Scientist: The target is an alkylhydroperoxidase AhpD core domain-containing protein from Pseudomonadota.

Target sequence: MQARYDFPKTAPAVYKAMCALEGAVMQHPDLDKKLIHLIKIRASQINGCTFCVNMHLQEARADGLNEQQLDLLCVWREAQVFSARERAVIAWAEAITLVSQTGAPDEDYNAMREFFTEAQIAGYTLALVAINGWNRLVLTARTVHPVTAPQATPETASVATA

Starting minibinder: MTHEELKKVLREFPPLLYEELSDIIKKYEPDLSDKEVRRIIRKAVRDGVLMTTFVPSPEPGYVGILIMLGKGN

Folding the sequences together gives this model.
Amino acid sequence: MQARYDFPKTAPAVYKAMCALEGAVMQHPDLDKKLIHLIKIRASQINGCTFCVNMHLQEARADGLNEQQLDLLCVWREAQVFSARERAVIAWAEAITLVSQTGAPDEDYNAMREFFTEAQIAGYTLALVAINGWNRLVLTARTVHPVTAPQATPETASVATA
Amino acid sequence: MTHEELKKVLREFPPLLYEELSDIIKKYEPDLSDKEVRRIIRKAVRDGVLMTTFVPSPEPGYVGILIMLGKGN
């Protein structure tokens, strides 16, 4: 597979806008970065964004997420390695990613309210908006994932994990 | 650059890609090597002054590193 175009270079204003949205997500108070990793990976799996799955797994591993959780996230409903709090967020990730089918239903929202404030749920929802946006932009451009273990350069990767 | 100078940059230009922040640091201190710039940024991230996340990169085979103020700054 070849890329259709290099979307950050082809549409730099769009790329910059998405980076600003990502910054707002990451700056949102009281969001658990590990839960953000789980929702980014799960949304990317559902949307079939191979580049984003690969990238976010790499980031999650660098942040020390449990390998079995990462391996079993795609079958999380029967997996025995997720807490009720984690399961609420993963279900919400599915509900929002598939929102045209689910309507963000009360059952999933109420499960989130067991663990999170309205402000936190809005924050996780914004994270889902952002990752779904990235997935669509990357898929449209046919951005090719690395086939060998490429990542941020060893130098910049060390900055990310500090 | 000091942590306070880095904070000032990221308050004015939030967020920045690693390469953009590196260019700004080198403009302030032109004699710094790439390794020295990386050390400055890494220390700021480690100390909680800055934080990072991965984004798509225009360079094939790489991810972008997005840099912003750490929470509480």

Colleague: All structures and binding outcomes here are predicted from models of the complex, not measured.

Scientist: What does F54T/L69P do to the starting binder?

Colleague: It is expected to hurt. In the first strand, Phe54 lies against target Met55, Gln58, Glu59 and Ala160. Threonine adds a hydrogen bond to Glu59 but packs only against Met55. Pro69 keeps the backbone bond to target Gln27, though proline may strain its strand.

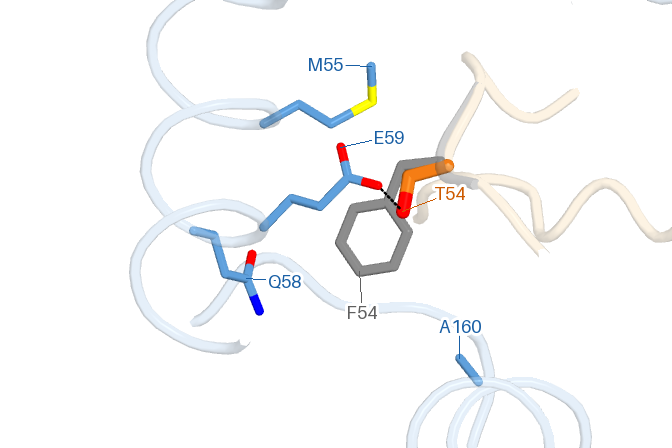
F54T beside target Met55, Gln58, Glu59 and Ala160, with the old side chain gray, the new orange and target residues blue. Each close-up shows one of several predicted models, with close polar atoms joined by dashes; the discussion ignores those that don't recur across predictions.

Scientist: And L17Q/I41V?

Colleague: The modelled interaction gets weaker. Loop residue Gln17 hydrogen-bonds to target Tyr15, which leucine only grazed, and helical Val41 still meets target Val159. However, binder Met51, Phe54 and Val63 each lose some packing, which may outweigh the new bond.

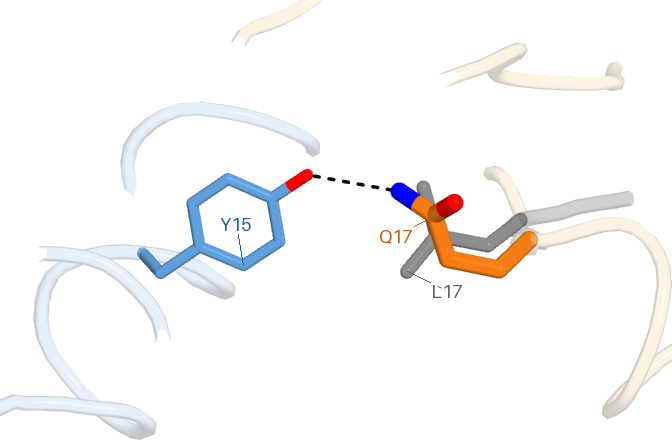
L17Q with target Tyr15.

Scientist: How about V55K/K71M?

Colleague: That is predicted to be very damaging, with no reliable binding arrangement. Binder Val55 rested on target Trp134, a greasy contact that may not suit charged lysine. Methionine also cannot make Lys71's side-chain hydrogen bond to the backbone of target His28.

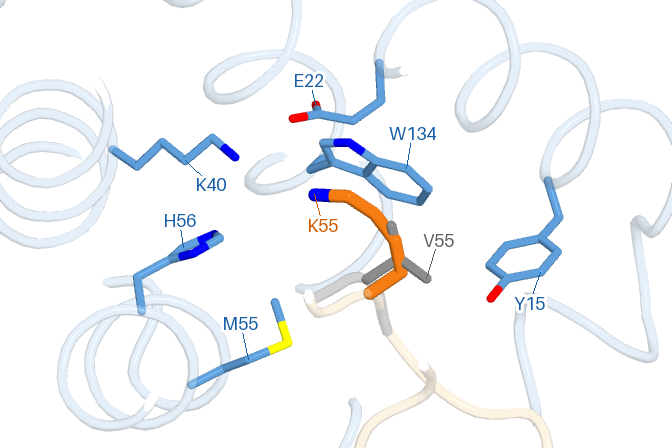
V55K among target Tyr15, Glu22, Lys40 and Trp134.

Scientist: What happens with P15I/L17V?

Colleague: It is predicted to be tolerated. Ile15 trades proline's contact with target Ala20 for Cys19 and Gly23, while Val17 still just brushes target Tyr15. The starting binder remains the best design so far.

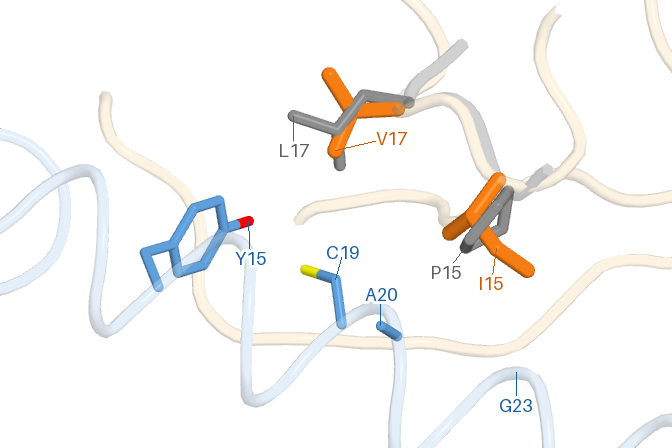
P15I/L17V near target Tyr15, Cys19, Ala20 and Gly23.

Scientist: And P58K/L66Y?

Colleague: The modelled interaction gets much weaker, and the binder's placement becomes uncertain. Its Pro58 sat against target Pro8 and Lys9, and its Leu66 against Cys19 and Glu22. Lysine might repel Lys9, or tyrosine might crowd the target helix.

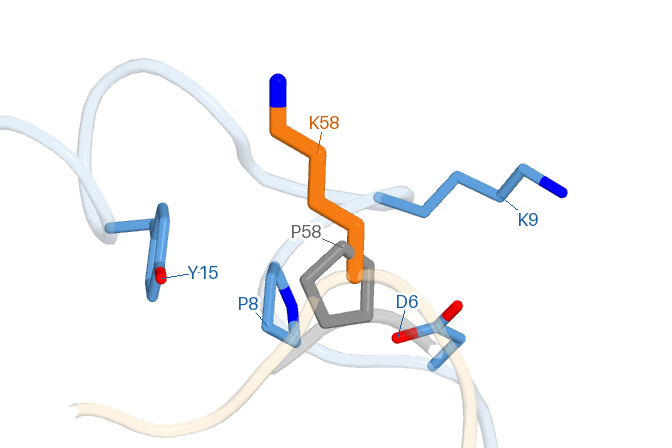
P58K near target Asp6, Pro8, Lys9 and Tyr15.

Scientist: What about I41M/R46E, in the third helix?

Colleague: No real change is expected. Methionine preserves the hydrophobic contact with target Val159, and Glu46 settles against target Ala162, which arginine hardly reached. The charge reversal seems acceptable here.

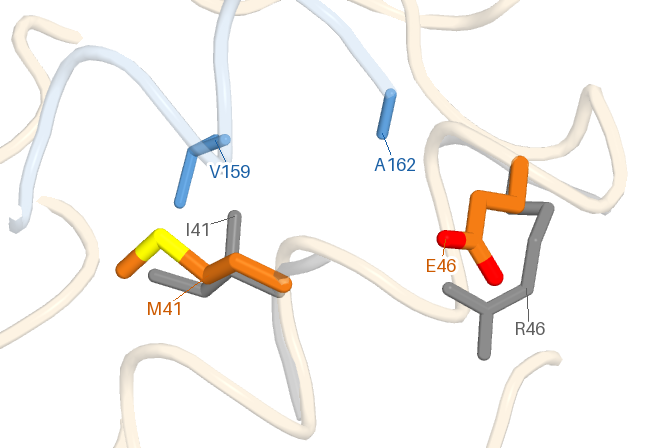
I41M/R46E with target Val159 and Ala162.

Scientist: How does L17I/Y62W fare?

Colleague: The modelled interaction holds steady. Ile17 packs against target Tyr15, and the larger ring at binder position 62 shifts from target Ala152 and Thr153 to Pro154. Binder Val63 and Ile65 lose Ala152, so gains and losses may cancel.

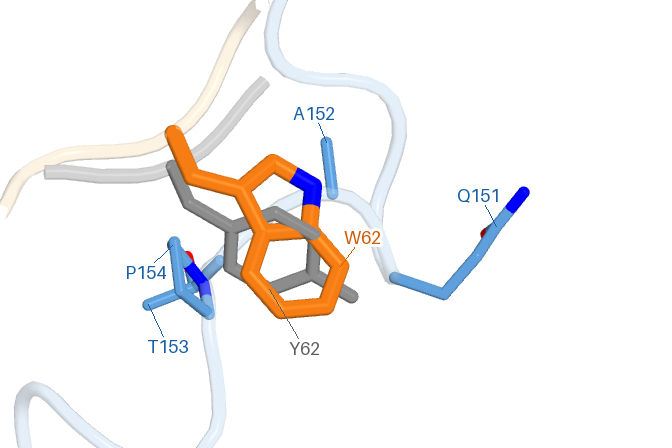
Y62W beside target Gln151, Ala152, Thr153 and Pro154.

Scientist: And Y18K/V55P?

Colleague: It is expected to hurt badly, leaving no dependable model of the complex. Lysine replaces a helical tyrosine that covered target Thr156 and Val159. Proline replaces the valine on target Trp134 and removes a backbone NH, possibly distorting the strand.

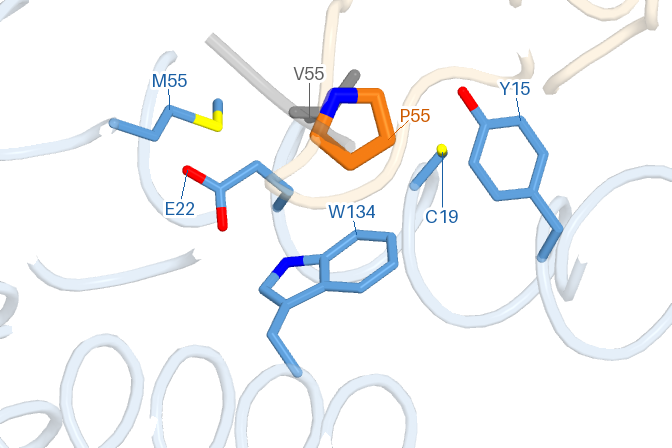
V55P among target Tyr15, Cys19, Glu22, Met55 and Trp134.

Scientist: What does R38V/F54M do?

Colleague: The predicted effect is neutral. Val38 meets target Glu155 as arginine did. Met54 retains target Met55 and Glu59, including the backbone bond, but releases Gln58 and Ala160. Those two contacts therefore look dispensable, and their loss alone probably doesn't explain F54T/L69P.

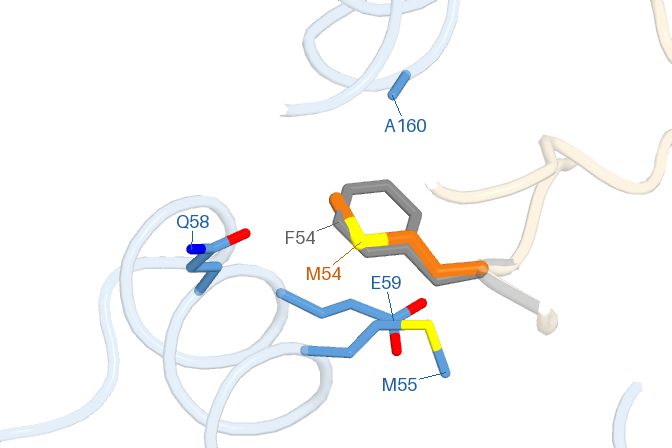
F54M with target Met55, Gln58, Glu59 and Ala160.

Scientist: And T52F/V55K?

Colleague: This is predicted to be severely damaging, with no trustworthy placement. Binder Thr52 only skimmed target Lys33, Val159 and Ala160, and a ring may not fit there. Lysine again displaces the valine on target Trp134, making it the shared suspect, though it never appears alone.

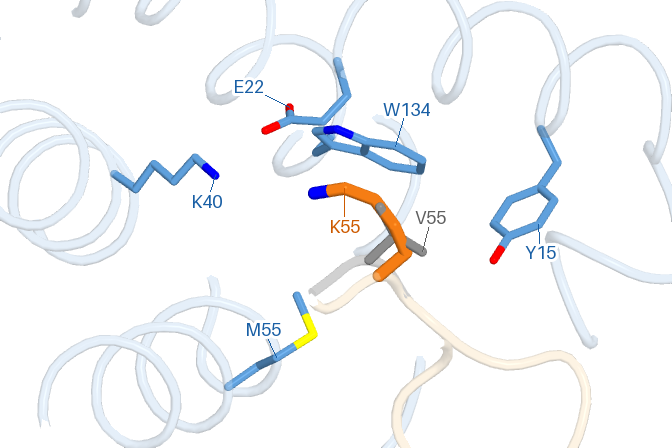
V55K near target Tyr15, Glu22, Lys40, Met55 and Trp134.

Scientist: What about P56D/I65A?

Colleague: The modelled interaction weakens sharply, and no convincing complex emerges. Binder Pro56 nestled against target Phe51, Trp134 and Val138, its backbone bonded to Tyr15. Burying aspartate there would probably be costly. Alanine also shortens the side chain that reached target Ala152.

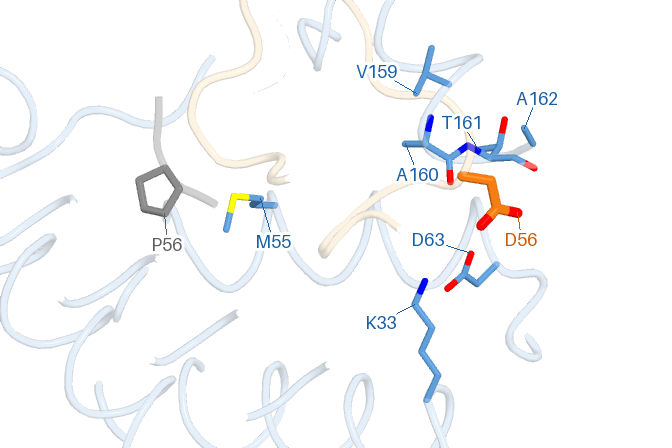
P56D laid onto the earlier design's pose, with target residues including Lys33, Met55, Asp63 and Val159.

Scientist: And R38L/T53S?

Colleague: That is expected to help, and it becomes the best design so far. Leu38 keeps the contact with target Glu155. Binder Thr53 touched target Met26 and hydrogen-bonded to Glu59, whereas serine bonds to Glu22 and Lys40. Losing the methyl may let the hydroxyl reach these charged partners, although leucine could also contribute.

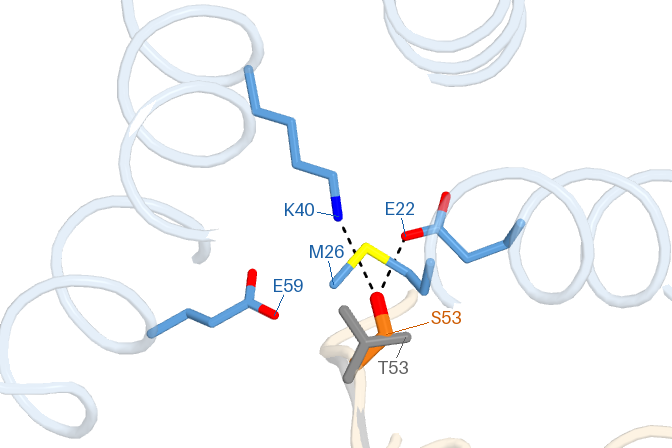
T53S among target Glu22, Met26, Lys40 and Glu59.

Scientist: What does P15N/V63I do on top of that?

Colleague: The modelled interaction gets stronger, so both substitutions are carried forward. In the second strand, Ile63 retains target Met55 and also reaches Pro146. Asn15 largely gives up proline's packing on target Cys19 and Ala20. The added hydrophobic reach is a plausible cause, but isn't isolated.

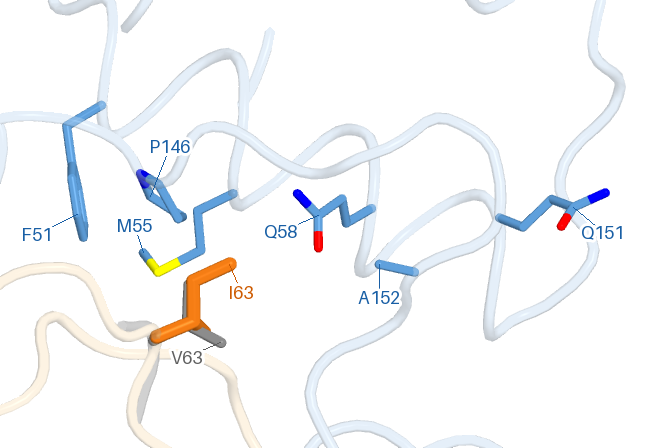
V63I near target Phe51, Met55, Gln58 and Pro146.

Scientist: And S53L/I65V?

Colleague: Against the new best design so far, it is predicted to be highly damaging. Leu53 packs on target Glu22 and Met26 but cannot make serine's hydrogen bond to Glu22. Binder Met51, Pro56 and Leu66 lose contacts, while Val65 gains packing on target Thr156. A greasy group against glutamate may be the problem.

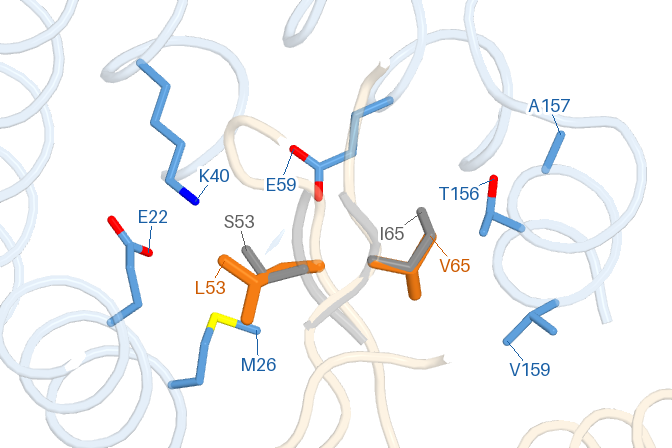
S53L/I65V with target residues including Glu22, Met26, Lys40 and Thr156.

Scientist: How about L38A/F54Y?

Colleague: It is predicted to be tolerated. Binder Leu38, by now resting on target Val159, loses steady contact as alanine. Tyr54 keeps target Met55, Gln58 and Glu59 but not Ala160. Position 38 appears to contribute little.

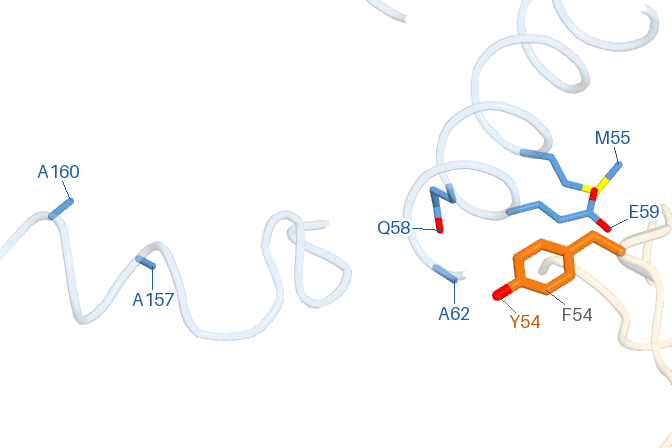
F54Y beside target Met55, Gln58, Glu59 and Ala160.

Scientist: And R42K/F54Y?

Colleague: Little difference is expected. Lys42 still lies along target Ser158 and Val159, without arginine's hydrogen bond to the Ser158 backbone. Tyrosine keeps all of phenylalanine's partners here, so its hydroxyl seems to bring no clear benefit.

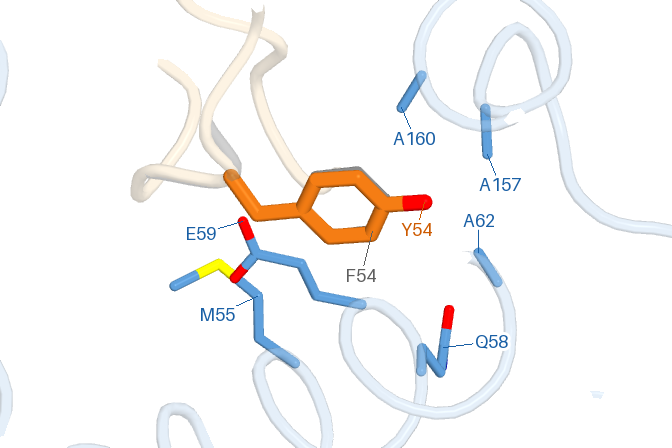
F54Y with target residues including Met55, Gln58, Glu59 and Ala160.

Scientist: What comes of N15L/I65V?

Colleague: The modelled interaction is about as strong as before. Leu15 packs on target Ala20, which asparagine only brushed, and Val65 again meets target Thr156. Since I65V is accommodated here, S53L is the likelier culprit in S53L/I65V.

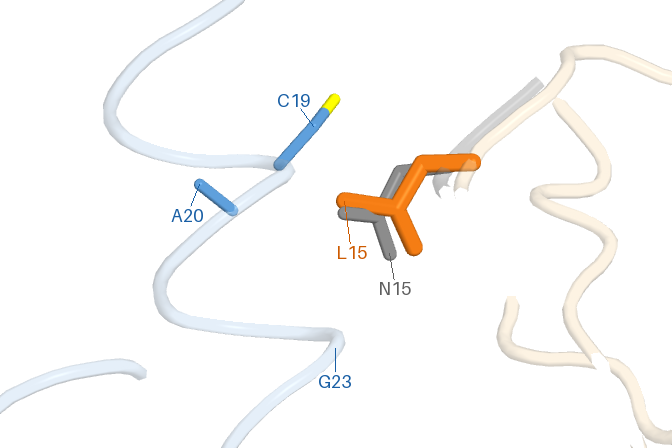
N15L near target Cys19, Ala20 and Gly23.

Scientist: And I41V/L66K?

Colleague: It is expected to hurt. Binder position 41 hardly reaches target Val159 either way. Lys66 keeps target Cys19 but loses leucine's packing on Glu22, forming no salt bridge, and binder Pro56 loses target Val138. Lysine may fit poorly, though I41V also appeared in an earlier weaker design.

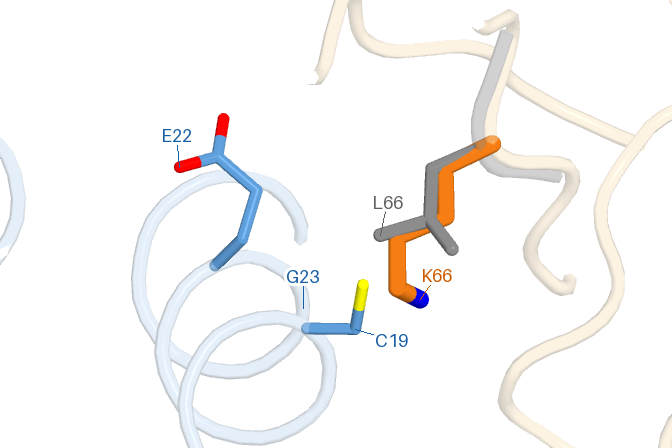
L66K beside target Cys19, Glu22 and Gly23.

Scientist: What about T2N/T52V?

Colleague: The predicted effect is negligible. Binder position 2 has no lasting target contact with either residue. Val52, similar in shape to threonine, packs on target Ala160 without evident gain.

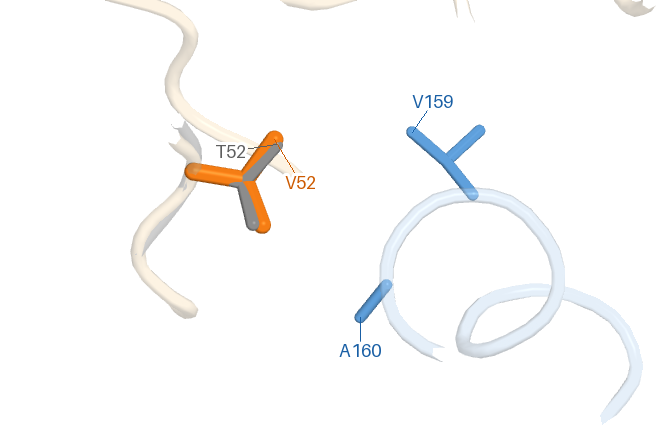
T52V with target Val159 and Ala160.

Scientist: Which design is best overall?

Colleague: The one carrying P15N/R38L/T53S/V63I. It is predicted to bind far better than the start, with a confidently modelled interface.

Its sequence: MTHEELKKVLREFPNLLYEELSDIIKKYEPDLSDKEVLRIIRKAVRDGVLMTSFVPSPEPGYIGILIMLGKGN

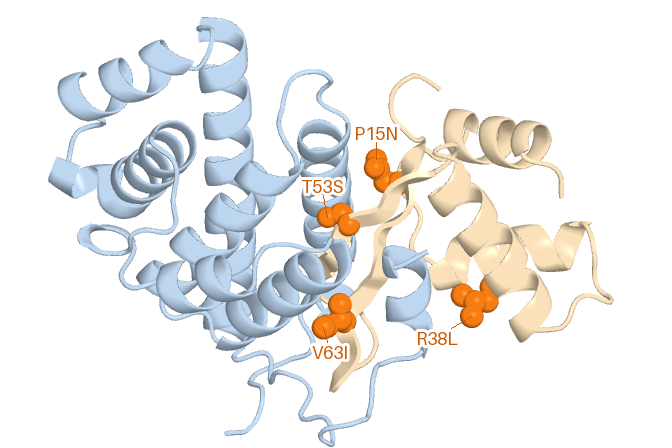
The final complex, with the target pale blue, the binder pale orange and side chains that differ from the start as orange spheres.

Scientist: So what does this target want from a binder?

Colleague: The predictions favor a largely hydrophobic first strand, with binder Val55 and Pro56 against target Trp134 and its neighbors. Position 54 suits phenylalanine, tyrosine or methionine over target Met55, with a backbone bond to target Glu59. Position 53 suits a small hydroxyl, preferably serine, facing target Glu22.

Around these, the favored binder has Ile63 reaching target Pro146, Leu66 on Cys19 and Glu22, Pro58 on Pro8 and Lys9, and Tyr18 on Thr156 and Val159. Binder Leu69 and Lys71 hydrogen-bond to target Gln27 and His28. Positions 15 and 38 look permissive.

The predictions argue against charge at binder positions 55, 56 and 66, new prolines in the strands, and bulky hydrophobic groups at 53. Because substitutions came in pairs, each of these preferences remains an inference.